Designing a minibinder against a bacterial zinc finger protein

How does a small protein grip a surface where oily and charged groups lie side by side? This site on a bacterial zinc finger protein mixes methionines, leucine and isoleucines with threonines and arginines. A binder must cover the greasy parts without stranding polar groups that give up their water.

Target sequence: MAVELKEMVCITCPLGCRLELEIENGDIKAVYHHSCKRGIEYARQEYYDPRRMVTATASIEHGVMKRIPVRTSEPIPIKHINALLNAIYRLQLEAPLQIGTPVIRNFAGTGIDVITTRNLETIEEGC

Starting binder, 65 residues: SDEEKEIVIEVVENIAQNNKGKGDAFKFVPPENKKLFKKYPKEGLKVLDEHPADEQKEAFKELIS

Every structure here is modelled, and every verdict on binding is a prediction drawn from those models, with nothing measured. Each round mutates the template, the best design so far, and is judged against it.

Round 1. Binder Asn14, in the first helix, rests against target Thr55. How would you characterise the effect of mutating asparagine 14 to valine? Result: unfavourable, as predicted binding suffers. The variant has no reliable docked position. Valine's branched side chain may fit poorly in this helix, but there are no contacts to confirm it.

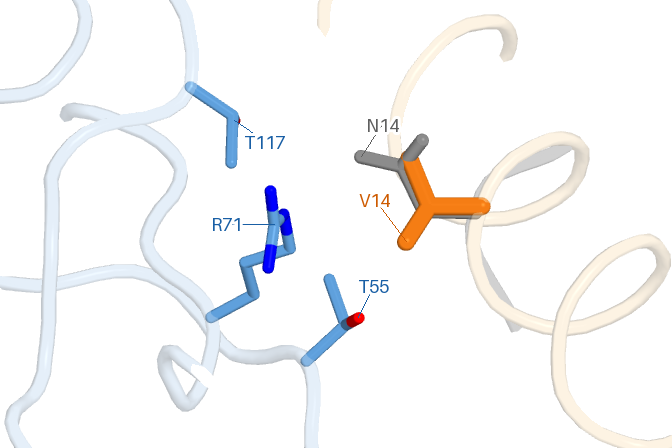
Asparagine 14 to valine, overlaid on the earlier pose by target Thr55, Arg71 and Thr117, with the old side chain gray, the new one orange and target residues blue. These views use one predicted model apiece and draw its polar contacts as dashes; the text goes by what most predictions agree on, which may be fewer bonds.

Round 2. Binder Asn33, in the third helix, lies against target Ala56 and Thr57, hydrogen bonding to Thr57, backbone included. Does asparagine 33 to serine reduce binding? Result: no, predicted binding holds, and the template stays. Serine only grazes those residues and loses the hydrogen bonds. Perhaps asparagine's bonds barely repay the cost of shedding water.

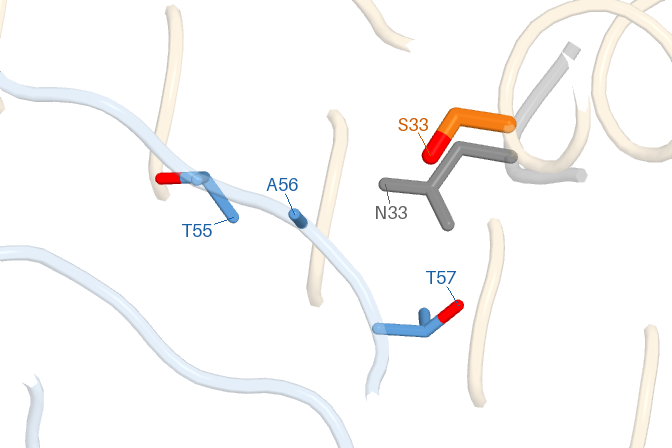
Asparagine 33 to serine, beside target Thr55, Ala56 and Thr57.

Round 3. Binder Phe28, in a loop, nestles against target Arg52, Ile78 and Ile81. Does phenylalanine 28 to tyrosine make a stronger binder? Result: no, it is predicted to bind about as well, so phenylalanine stays. Tyrosine meets the same partners, suggesting that the ring does the work and the hydroxyl adds little.

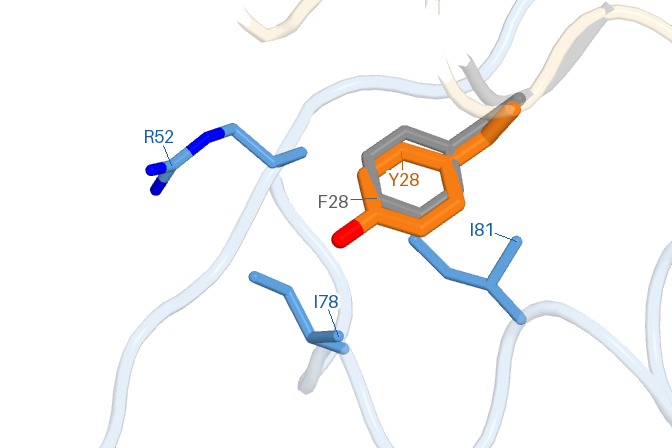
Phenylalanine 28 to tyrosine, with target Arg52, Ile78 and Ile81.

Round 4. Take the same ring, against the same target arginine and isoleucines. With phenylalanine 28 to aspartate, is the binder better than the template? Result: no, it is predicted to be poorer. No dependable pose emerges. Aspartate could in principle pair with arginine, but it probably leaves the isoleucines uncovered and puts a charge on an oily patch.

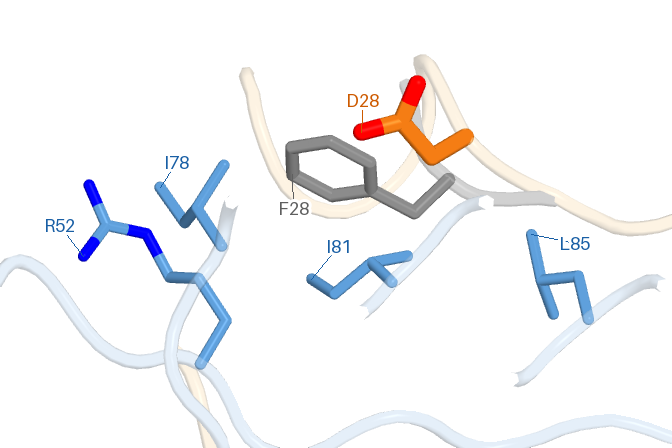
Phenylalanine 28 to aspartate, overlaid on the earlier pose near target Arg52, Ile78, Ile81 and Leu85.

Round 5. Binder Ile7, in the first helix, touches target Met65 and Pro69, while binder Pro30, in a loop, touches target Ala56 and Leu85. Do isoleucine 7 to leucine and proline 30 to valine together push affinity up or down? Result: up, by prediction, and this becomes the template. Leu7 adds target Thr57 to its partners, and Val30 keeps proline's. Binder Glu10 and Lys22 now reach target Pro69 and Tyr42 respectively, while salt bridges from binder Glu6 to target Arg118 and binder Glu32 to target Arg67 disappear. Better packing may outweigh those bridges, though neither mutation can be credited alone.

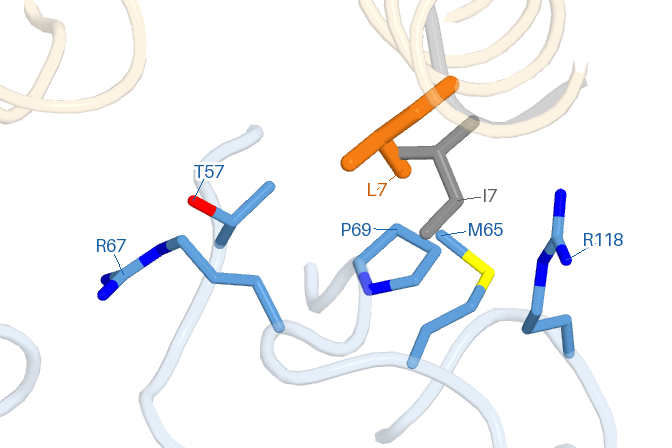
Isoleucine 7 to leucine, among target Thr57, Met65, Arg67, Pro69 and Arg118.

Round 6. Binder Glu3, early in the first helix, leans on target Met65. What is the effect of glutamate 3 to methionine? Result: favourable, as predicted binding improves, and the mutation joins the template. Met3 covers target Val64 as well as Met65, although binder Leu7 lets go of Met65. A nonpolar chain probably suits this greasy loop better than a carboxylate does.

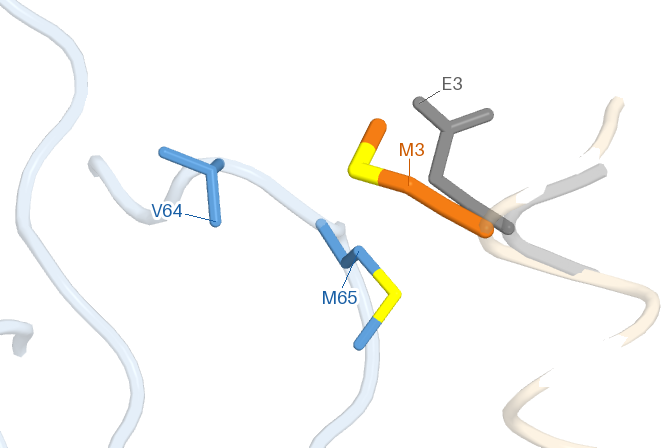
Glutamate 3 to methionine, against target Val64 and Met65.

Round 7. Binder Pro31, at the start of the third helix, sits against target Tyr89. Does proline 31 to lysine reduce binding? Result: yes, predicted binding falls sharply. Lysine finds no lasting partner and the binder shifts. Binder Phe28 gains target Leu85, but binder Glu10 and Val11 lose their packing, and binder Asn19 loses its hydrogen bond to the backbone of target Met53. Proline's rigid ring likely helps hold the whole interface in register.

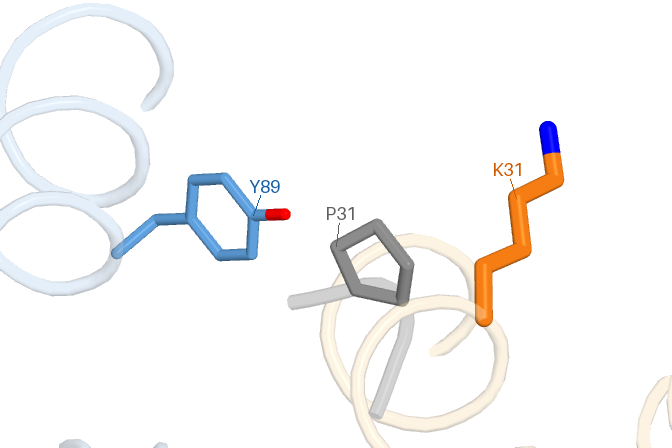
Proline 31 to lysine, near target Tyr89.

Round 8. Binder Met3 covers target Val64 and Met65. Does methionine 3 to leucine make a stronger binder? Result: no, predicted binding is about level, so methionine stays. Leucine touches only Met65, and binder Lys22 gains a hydrogen bond to target Tyr42. Nonpolar character here seems to matter more than reaching Val64.

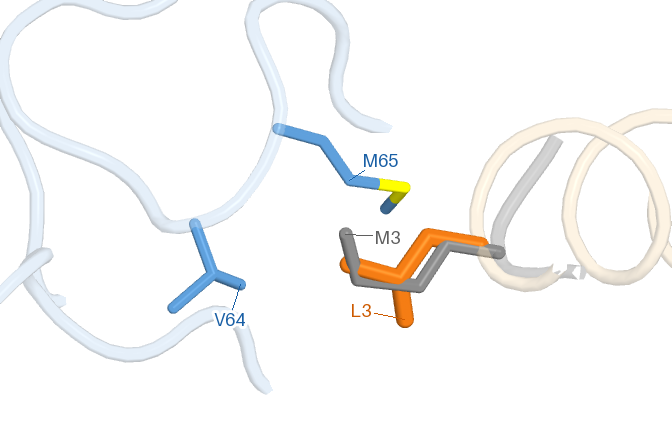
Methionine 3 to leucine, beside target Val64 and Met65.

Round 9. Binder Lys22, in a loop, forms a salt bridge with target Glu46 while lying against the like-charged target Arg52. Does lysine 22 to isoleucine give a better binder than the template? Result: no, a far poorer one is predicted. Isoleucine touches target Ile11 and Arg52, but the bridge is gone, and binder Glu10 and Val11 slip off target Pro69 and Thr55. The bridge appears to be worth more than relief from the repulsion.

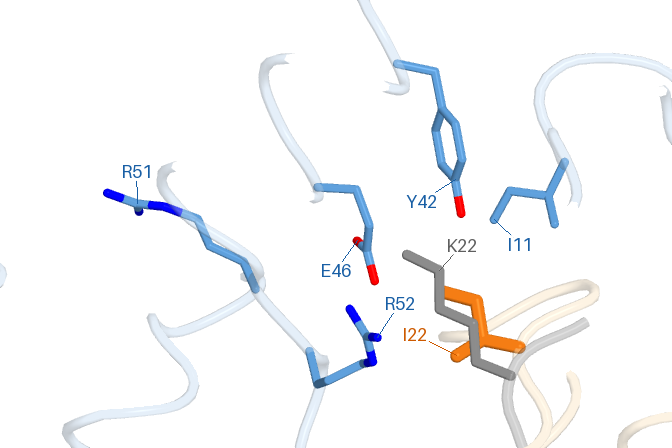
Lysine 22 to isoleucine, among target Ile11, Tyr42, Glu46 and Arg52.

Round 10. Binder Asn33 still hydrogen bonds to target Thr57 and touches Ala56. Does asparagine 33 to phenylalanine move affinity up or down? Result: steeply down, in the prediction. The model cannot place the binder with confidence. Since serine is tolerated without those bonds, the likelier trouble is a bulky ring crowding the target's strand.

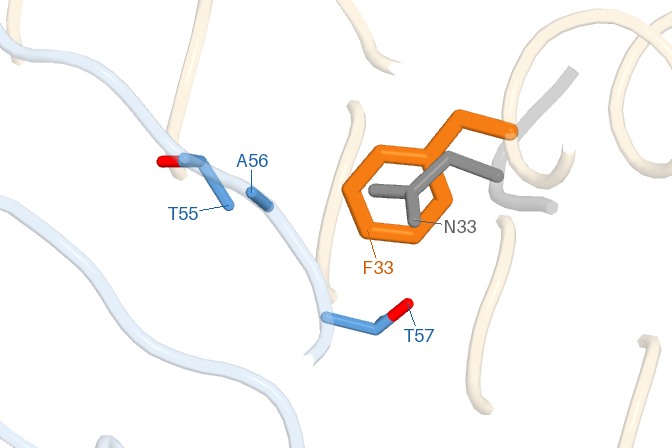
Asparagine 33 to phenylalanine, by target Thr55, Ala56 and Thr57.

Round 11. Return to binder Lys22, between target Glu46 and Arg52. How would you describe the effect of lysine 22 to glutamate? Result: strongly unfavourable for predicted binding. No trustworthy pose remains. Glutamate might attract Arg52, but it would repel Glu46. Together with isoleucine, this suggests that the position needs its positive charge.

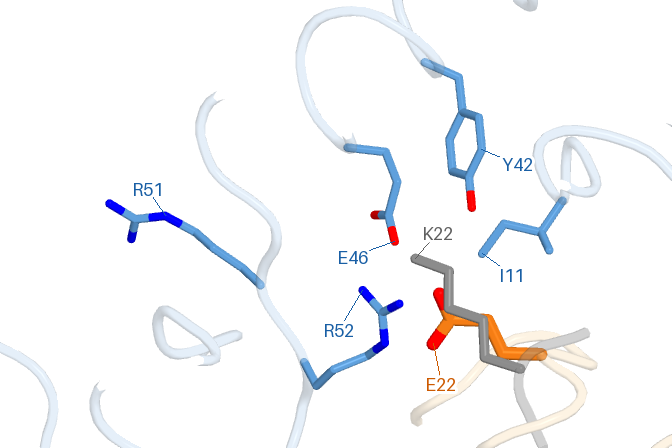
Lysine 22 to glutamate, with target Tyr42, Glu46, Arg51 and Arg52.

Round 12. Binder Asn18, late in the first helix, contacts target Met53. Does asparagine 18 to valine reduce binding? Result: yes, by a large predicted margin. The docking becomes uncertain, leaving no contacts to explain the loss. As at binder position 14, valine's branching may be awkward, and a nonpolar neighbour evidently does not guarantee that a nonpolar residue fits.

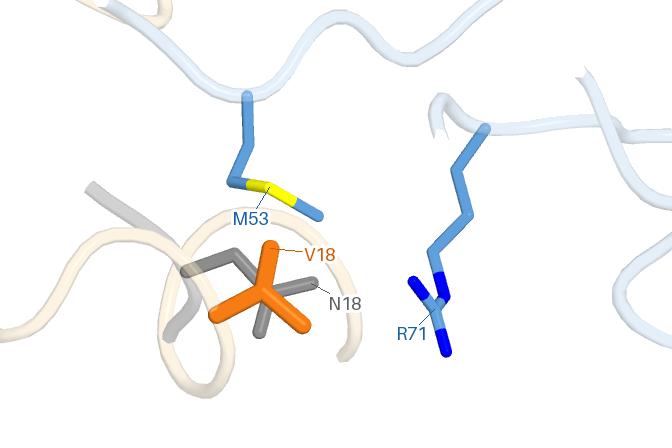
Asparagine 18 to valine, near target Met53 and Arg71.

Round 13. Binder Leu7 rests on target Thr57 and Pro69, and binder Asn18 on target Met53. Do leucine 7 to isoleucine and asparagine 18 to aspartate make a stronger binder? Result: no, the pair is predicted to be weaker. Ile7 trades leucine's partners for target Met65. Asp18 keeps Met53 and forms a salt bridge with target Arg71, and binder Glu6 regains target Arg118. Salt bridges may again count for less than packing, but the blame cannot be assigned to either mutation.

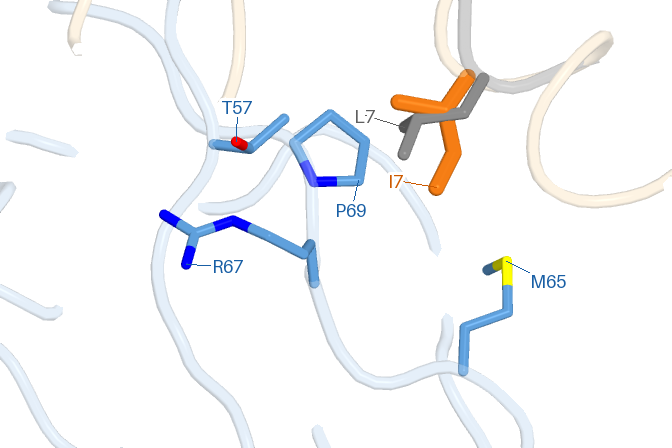
Leucine 7 to isoleucine, with target Thr57, Met65, Arg67 and Pro69.

Round 14. Binder Glu32, in the third helix, lies along target Arg67. Does glutamate 32 to tyrosine improve on the template? Result: no, it is the poorer binder in the model. Tyrosine also lies along Arg67, so the contacts do not explain the drop. Glutamate's charge may help near the arginine even without a salt bridge.

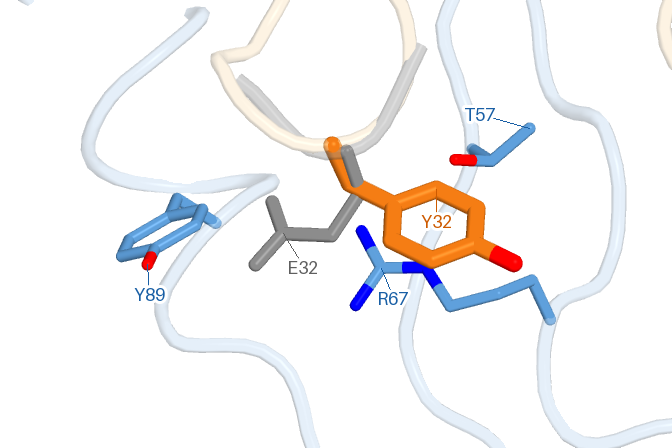
Glutamate 32 to tyrosine, among target Thr57, Arg67 and Tyr89.

Round 15. Consider binder Asn33 again, against target Ala56 and hydrogen bonded to Thr57. Would you expect asparagine 33 to aspartate to push affinity up or down? Result: up, with a large predicted gain, and it becomes the template. Aspartate keeps the same contacts, and binder Lys22 gains a hydrogen bond to target Tyr42, though that also appears in round 8 without benefit. The contacts alone do not explain the gain. A similarly sized carboxylate may accept hydrogen bonds from Thr57 more strongly than the amide does.

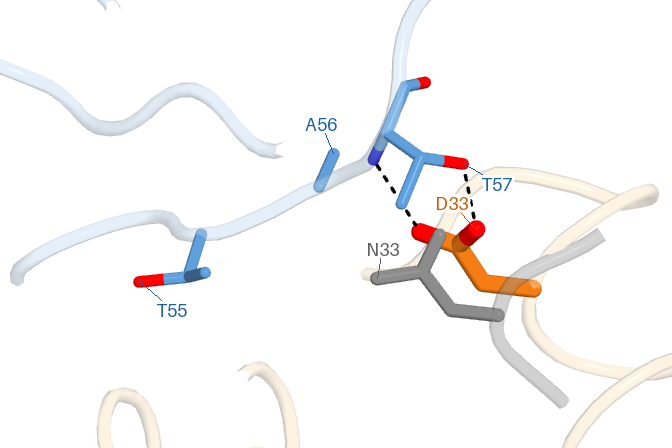
Asparagine 33 to aspartate, against target Thr55, Ala56 and Thr57.

Round 16. In the loop before the third helix, binder Val29 brushes target Leu85, and binder Val30 sits on target Ala56 and Leu85. What is the effect of valine 29 to tryptophan with valine 30 to threonine? Result: very unfavourable, as predicted binding suffers badly. Trp29 only skims target Thr55, Ala56 and Leu85, while Thr30 keeps Leu85 but exchanges Ala56 for Tyr89. Binder Ile15 gains target Val54, but binder Phe28 loses target Arg52 and Ile78. Added bulk, added polarity or both may unseat the loop.

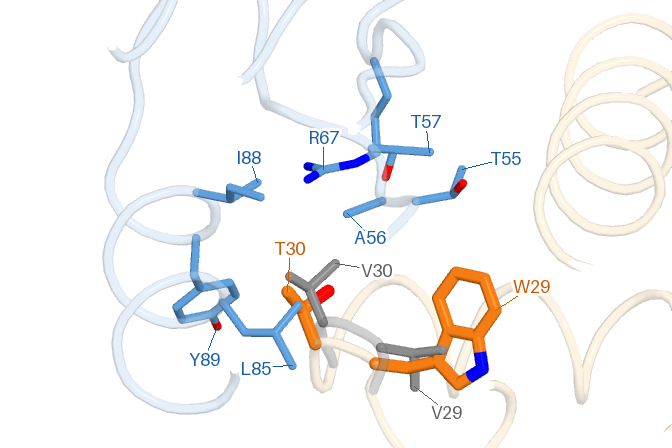
Valine 29 to tryptophan and valine 30 to threonine, with target Thr55, Ala56, Leu85 and Tyr89.

The best design overall comes from round 15 and carries Met3, Leu7, Val30 and Asp33. It is predicted to bind far better than the start, with a confidently modelled interface.

Final binder: SDMEKELVIEVVENIAQNNKGKGDAFKFVVPEDKKLFKKYPKEGLKVLDEHPADEQKEAFKELIS

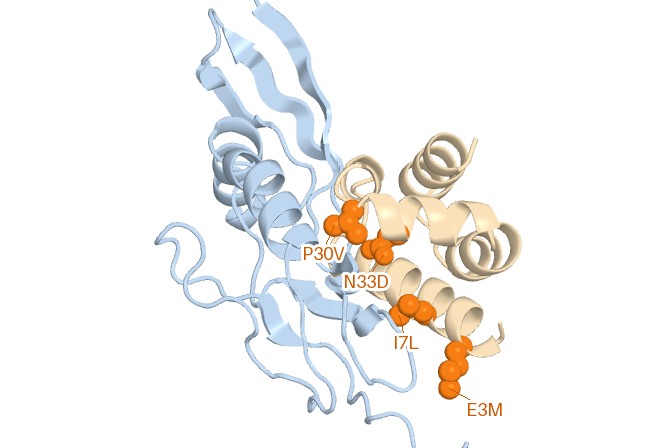
The final complex, with the target pale blue, the binder pale orange and side chains that differ from the start as orange spheres.

So what does this target want? The predictions favour nonpolar cover: methionine or leucine at binder position 3 for target Met65, an aromatic ring at 28 for target Arg52, Ile78 and Ile81, and proline at 31 for target Tyr89. Leucine at 7 and valine at 30 are favoured as a pair. They also favour well-placed charges: lysine at binder position 22 facing target Glu46, glutamate at 32 beside target Arg67, and especially aspartate at 33 against target Thr57. Binder Asn19 bonding to the backbone of target Met53, and binder Asp24 bridging to target Arg52, persist in the final model but are untested.

The predictions argue against valine in place of the binder's asparagines at 14 and 18, aspartate at 28, a bulky ring at 33, tryptophan at 29 combined with threonine at 30, and giving up Pro31 or the charge at 22. Extra salt bridges alone do not promise better predicted binding.